Mutations in a minibinder against Veg protein

The target was Veg protein from a Clostridiales bacterium.

Target sequence: MPNQLGRIKSLLSAYQGCMVQLYAIGERNKILDTYGILEGVYPEVFVVQVEQGGYCRKYCYSYSEILTKRVKVTPALPYGRSIG

Starting binder sequence: SLSPKELLEKAEEKIAIAQAEINRALDDPDLSKEEIKKLIEKGEEGGKELLEEIAPEISPEYEDKFNKVVADFKETYRQLREIANQ

Predicted starting complex, target first:
Amino acid sequence: MPNQLGRIKSLLSAYQGCMVQLYAIGERNKILDTYGILEGVYPEVFVVQVEQGGYCRKYCYSYSEILTKRVKVTPALPYGRSIG
Amino acid sequence: SLSPKELLEKAEEKIAIAQAEINRALDDPDLSKEEIKKLIEKGEEGGKELLEEIAPEISPEYEDKFNKVVADFKETYRQLREIANQ
Repeated sequence: MPNQLGRIKSLLSAYQGCMVQLYAIGERNKILDTYGILEGVYPEVFVVQVEQGGYCRKYCYSYSEILTKRVKVTPALPYGRSIG
Repeated sequence: SLSPKELLEKAEEKIAIAQAEINRALDDPDLSKEEIKKLIEKGEEGGKELLEEIAPEISPEYEDKFNKVVADFKETYRQLREIANQ
């Protein structure tokens, strides 16, 4: 059943506005491994906003890229809040 | 026939896709500075037209969110123009 994409979207929606780790395999197998805010979860795509050098960079991926493991989004666990 | 919430969500999505394409273009060694500037101009023009198109359909409940989307859009394109001119 093709609802796997809908499940991924629903799981991501729970983290909207939160810090996440973004791991993505781009063109020519370039690796992006960074932290950012899961800014938006939209019908077909989601956006992670990464602050870099005083600029805001937006990275946009489809939910199928998570399903095919080209992109992984993981909630960040800051040590100061959870381990304490 | 779309609700104000759905109109805003679809506009945000289209704008995010265009901005991400520009972000990828900034890192592409095969694109010239001129080509990147044209992508930024096209994306800003298209997003502005889209936001103007949906603005009359935004109900009072979503006015604050719409205004934040417009503000973020303007600031994001200001930064993109600044980066492209470096």

All structures and changes in binding described here were computed, and none was measured.

We began with A16L/A20S, in the binder's first helix, which was predicted to boost binding. A16 had only grazed the target, whereas the longer leucine rested against target Y42 and K58. Serine kept alanine's contact with target C60, reached Y59, and used its hydroxyl to hydrogen-bond to the C60 backbone. Either mutation could have supplied the gain, and both were carried forward in the best design so far.

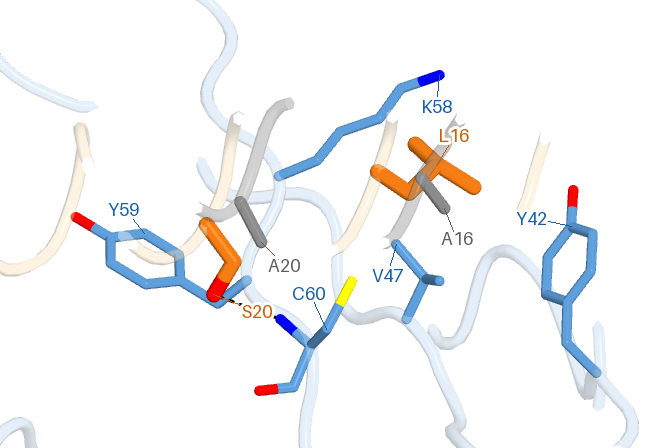
A16L and A20S near target Y42, K58, Y59 and C60, with old side chains in gray, new ones in orange and target residues in blue. In every panel, a dashed line is a polar contact in that particular model; only those that persist from model to model count as bonds in the text.

With N23D/D28E, computed binding went down. In helix 1, aspartate kept N23's hydrogen bond to the target's K58 backbone but traded contact with Y59 for Y55. In the following loop, the longer glutamate preserved a salt bridge to target R28 while coming near target E27. Charge repulsion may have contributed, as may the loss of binder D27's hydrogen bond to Y59.

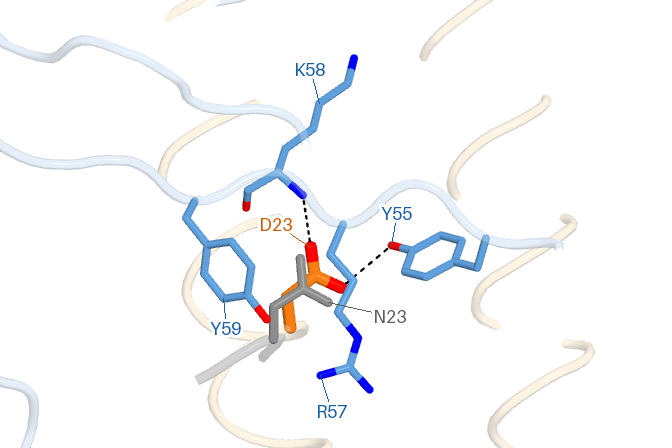
N23D with target Y55, R57, K58 and Y59.

Q19D/S20K, both in helix 1, was a far poorer predicted binder. It could not be placed reliably on the target, so its contacts are unknown. Q19 had merely brushed target K58, but S20 had sat close against Y59 and C60, where a long, charged lysine plausibly had no room.

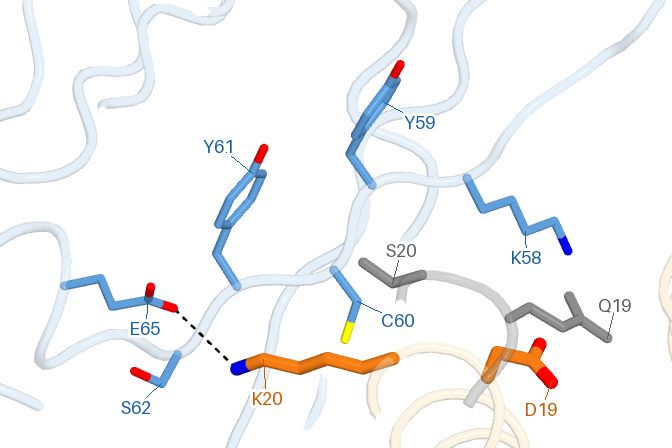
S20K and Q19D near target K58, Y59, C60 and Y61.

E9A/E82K underperformed in silico. E9, early in helix 1, had leaned on target Y42 and P43, and E82, in helix 3, had hydrogen-bonded to target Y55. Neither replacement kept a lasting contact. Alanine was presumably too short, and lysine cannot accept a hydrogen bond as glutamate does.

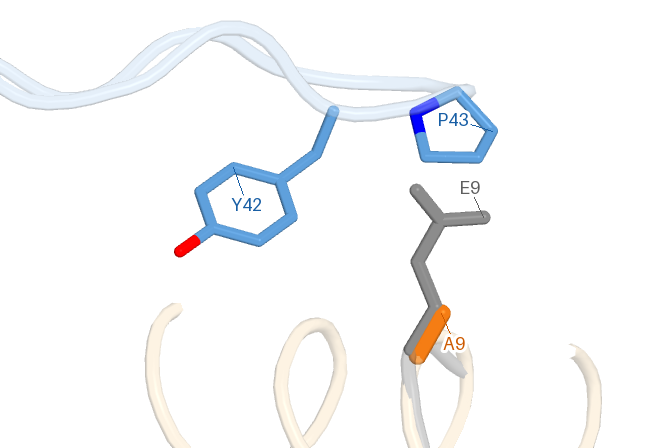
E9A beside target Y42 and P43.

The helix 1 variant N23Y/L26F was computed to be unfavorable. Tyrosine lay along target R57, K58 and Y59 but gave up asparagine's hydrogen bond to the K58 backbone. Phenylalanine lost leucine's contact with R57. The rings apparently offered too little in exchange.

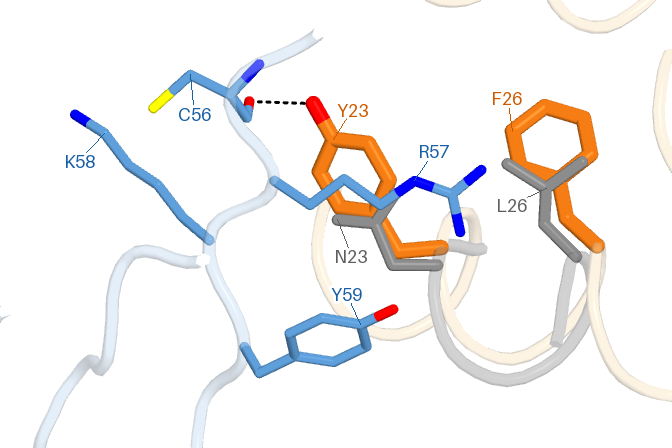
N23Y and L26F with target R57, K58 and Y59.

N23H/E82L was predicted to diminish binding. Histidine retained the bond to the target's K58 backbone and added a hydrogen bond to Y55, while leucine, with no polar group, lost E82's bond to that tyrosine. Since position 23 looked well engaged, the cost may have come from position 82 or from a strained fit of the histidine ring.

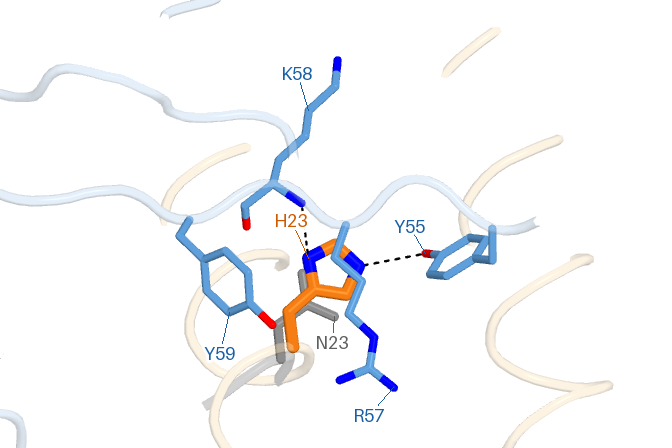
N23H among target Y55, R57, K58 and Y59.

Computed binding fell sharply with E13D/D28H, and no dependable model of the complex emerged. From helix 1, E13 had stretched along the target's loop from Y42 to V45, hydrogen-bonding to the backbone of E44 and V45. Aspartate has the same charge but is a carbon shorter, perhaps too short for that job. Histidine also removed the charge that binder D28 had paired with target R28.

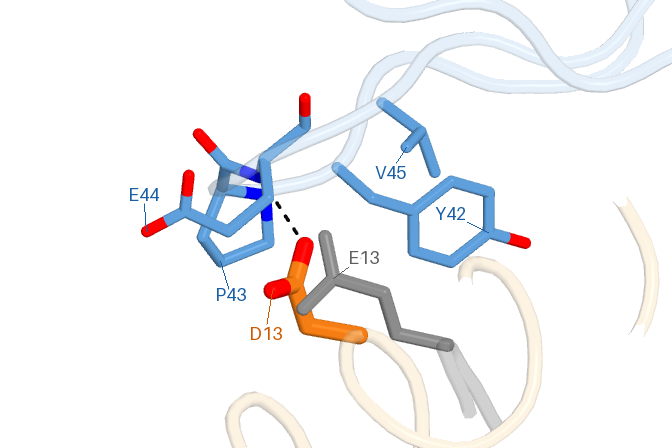
E13D at the target loop of Y42, P43, E44 and V45.

E13W/L26F was a poorer predicted binder. Tryptophan covered target Y42, P43 and E44, but lost V45 and the hydrogen bonds to the loop's backbone. This time F26 stayed against target R57, as leucine had, which made position 13 the likelier cause.

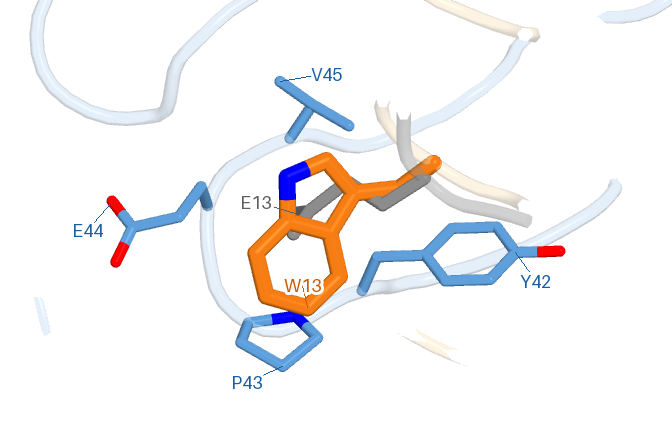
E13W against target Y42, P43, E44 and V45.

Q79K/I83Q, in helix 3, left computed binding about the same. Lysine lost Q79's contact with target Y55, while Q83 stayed against that ring and added a hydrogen bond to target R57. Binder E82 also lost its bond to Y55. Gains and losses may have canceled, and the variant was not kept.

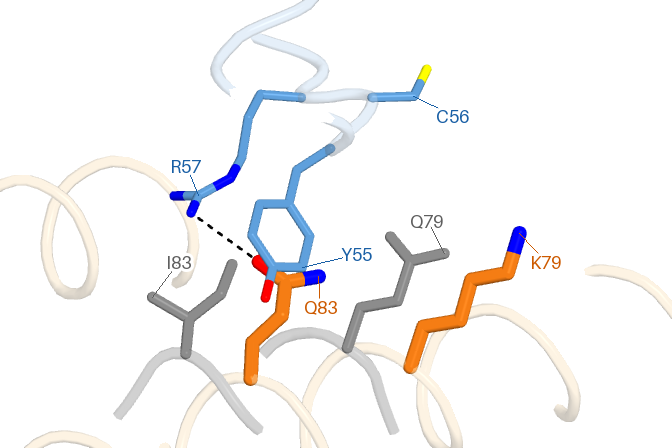
I83Q and Q79K near target Y55, C56 and R57.

E13I/D27Y, both in helix 1, underperformed in silico. Isoleucine, whose side chain cannot hydrogen-bond, touched only Y42 of the target loop. Binder D27 had formed a salt bridge with target R57 and a hydrogen bond with Y59. Tyrosine instead lay against target L32, Q52 and Y59 and bonded to Q52, which apparently did not repay the polar interactions lost at both positions.

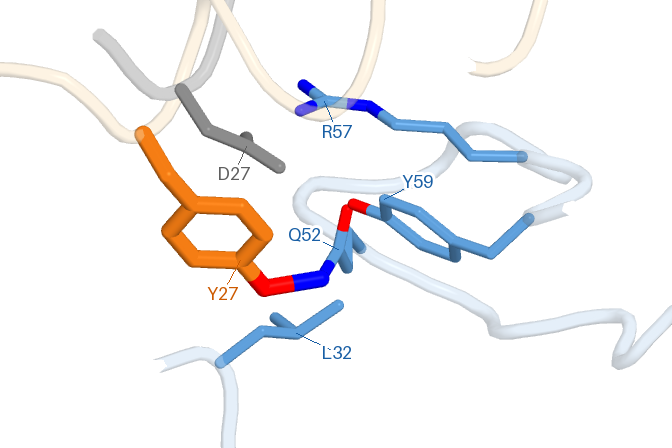
D27Y with target L32, Q52, R57 and Y59.

Q19M/D27Y was computed to be strongly unfavorable. Methionine, like glutamine, hardly reached target K58. Here Y27 only skimmed target Q52 and Y59, leaving little in place of the salt bridge, and binder L26 came away from R57. The contacts did not fully explain so large a drop.

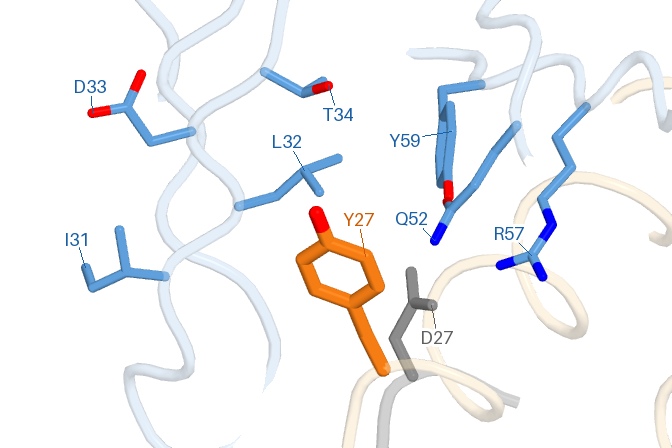
D27Y near target L32, Q52, R57 and Y59.

S20A/D27N was predicted to diminish binding greatly. Alanine still touched target C60 but had no hydroxyl for its backbone, and neutral N27 left R57 and Y59 for target G26. The whole binder shifted, and its E13 lost hold of target V45. This suggested that S20, D27 or both helped keep helix 1 in register.

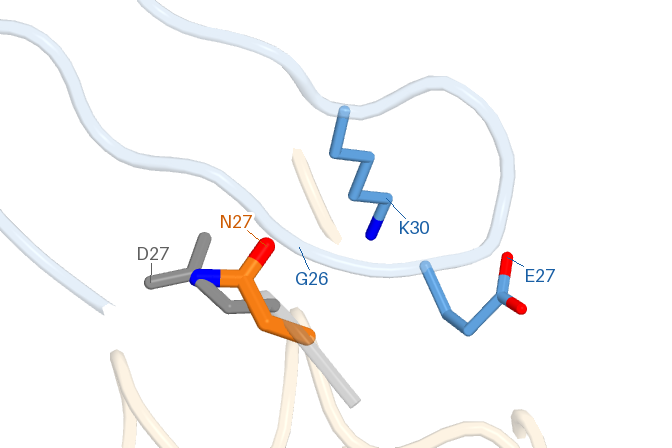
D27N near target G26, E27 and K30, with the old binder laid onto the new pose.

With E13H/L16M, computed binding went down steeply. Histidine made no persistent contact with the target loop, and neighboring binder residues E9 and I17 lost target P43 and V45. Methionine still met target Y42, with V47 in place of K58, so the released loop seemed the larger problem.

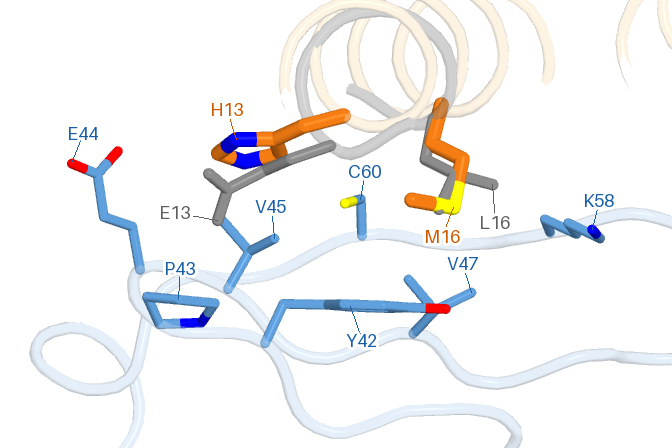
E13H and L16M with target Y42 through V45, V47 and K58.

L26F/D27E was computed to be unfavorable. Phenylalanine made only glancing contact with target R57. E27 kept the hydrogen bond to target Y59 and gained a backbone-mediated one with target K30, but the salt bridge to R57 disappeared. Negative charge alone did not preserve that pairing, which may depend on aspartate's shorter reach.

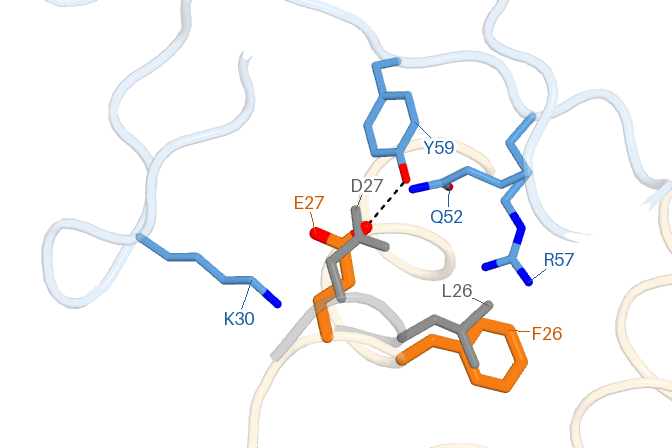
D27E and L26F near target K30, R57 and Y59.

Q19Y/Q86F was a much poorer predicted binder. Tyrosine engaged the target more than Q19 had, lying against K58 and hydrogen-bonding to the C56 backbone. At the binder's C terminus, phenylalanine lost Q86's hydrogen bond to target Y55. That loss or the added bulk at position 19 might have mattered, though neither clearly accounted for the size of the effect.

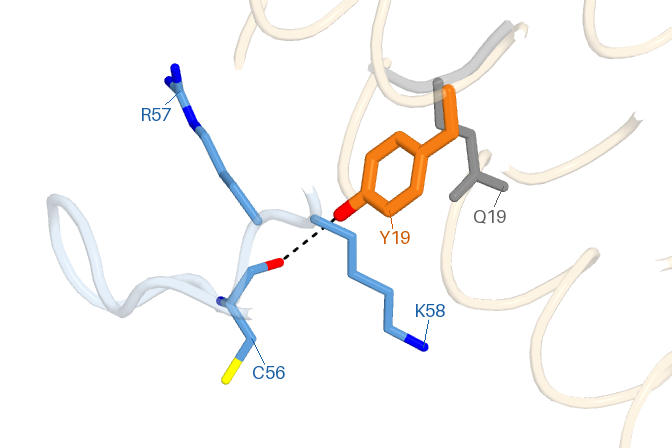
Q19Y beside target C56, R57 and K58.

I17V/P29I made essentially no difference to computed binding. In helix 1, the smaller valine preserved isoleucine's hydrophobic contact with target V45. In the binder's loop, isoleucine stayed as peripheral to target K30 as proline had been. The best design so far stood.

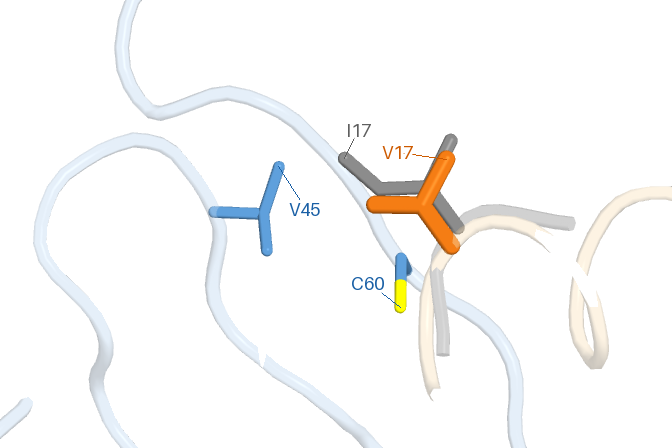
I17V with target V45 and C60.

Q19V/T76N outperformed the best design so far in silico. Valine remained at the fringe of target K58. In helix 3, T76 had made no stable contact, whereas asparagine hydrogen-bonded to K58, its amide oxygen being a natural partner for lysine. Binder E82 and Q86 also settled against target Y55, although L16 left K58. The new bond was a plausible source of the gain, but neither mutation was tried alone. Both were carried forward.

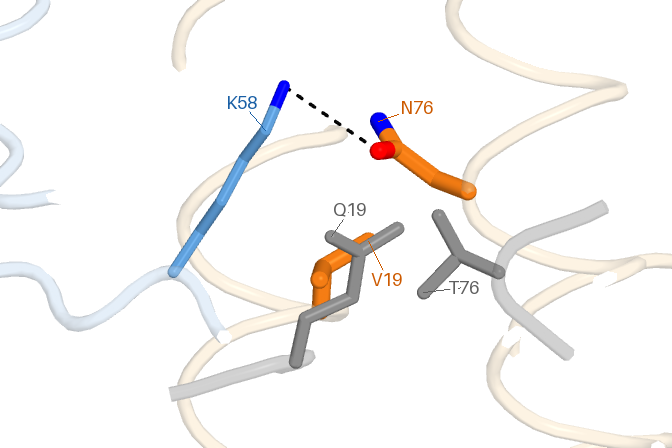
Q19V and T76N around target K58.

From this new best design so far, L16F/Q79R was predicted to diminish binding severely. Phenylalanine kept leucine's contacts with target Y42 and V47 and extended to K58, possibly crowding the site. Arginine stayed against target Y55 but lost Q79's hydrogen bond to the C56 backbone, and it added positive charge to a binder face opposite target R57 and K58.

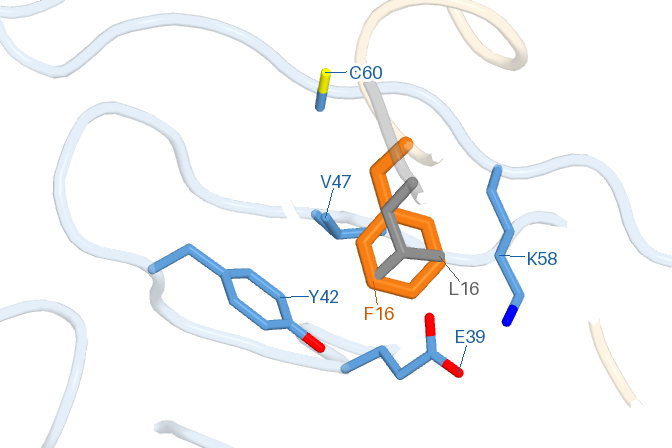
L16F among target Y42, V47, K58 and C60.

E13R/L16G underperformed by a wide margin in silico. Arginine reversed the charge at position 13, lost the backbone hydrogen bonds and touched only target Y42. Glycine, which tends to destabilize helices, gave up leucine's hold on target Y42 and V47. A new salt bridge from binder R24 to target E65 was apparently not enough to compensate.

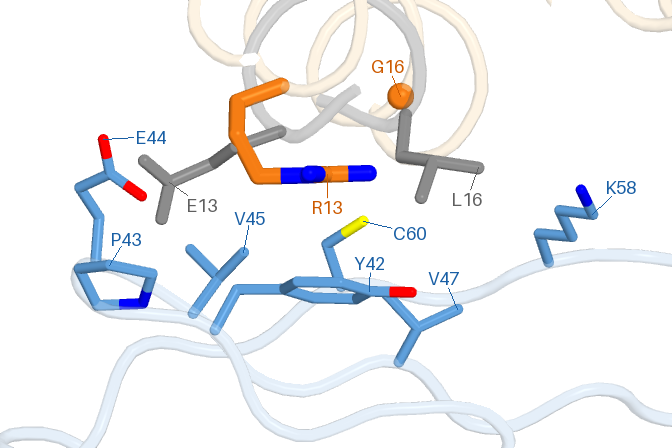
E13R and L16G with target Y42 through V45, V47 and C60.

The best design overall carried A16L/Q19V/A20S/T76N. It was a far better predicted binder than the starting design, and its interface was modelled with confidence.

Final binder sequence: SLSPKELLEKAEEKILIAVSEINRALDDPDLSKEEIKKLIEKGEEGGKELLEEIAPEISPEYEDKFNKVVADFKENYRQLREIANQ

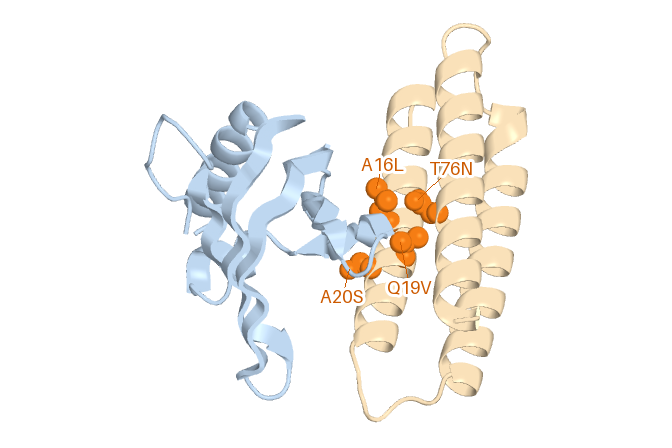
The final complex, with the target in pale blue, the binder in pale orange and side chains that differ from the start as orange spheres.

So what did this target want? Mutations always came in pairs, so each preference is an inference, but the predictions favored a first helix that hydrogen-bonds to exposed target backbone. That meant glutamate at binder position 13 for the E44 and V45 loop, a small serine at 20 for C60, and asparagine at 23 for K58, with binder R24 also bonding to the C60 backbone. Every variant that replaced E13, S20 or N23 had lower computed binding.

Around those polar anchors, the predictions favored medium-sized hydrophobic side chains: leucine at 16 against target Y42 and V47, isoleucine or valine at 17 against V45, and leucine at 26 against R57. They also favored aspartate at 27 for target R57 and Y59, and keeping aspartate at 28 opposite target R28. On the binder's third helix, the favored design had asparagine at 76 for target K58, paired with valine at 19, while positions 79, 82, 83 and 86 gathered around target Y55. Positions 79 and 83 tolerated some change.

The predictions argued against aromatic rings at binder positions 13, 16, 19, 23, 26 and 27, against lysine at 20 or glycine at 16, and against assuming that aspartate and glutamate are interchangeable. Touching more of the target was often not enough, and the favored side chains were those whose length and polarity matched the groups facing them.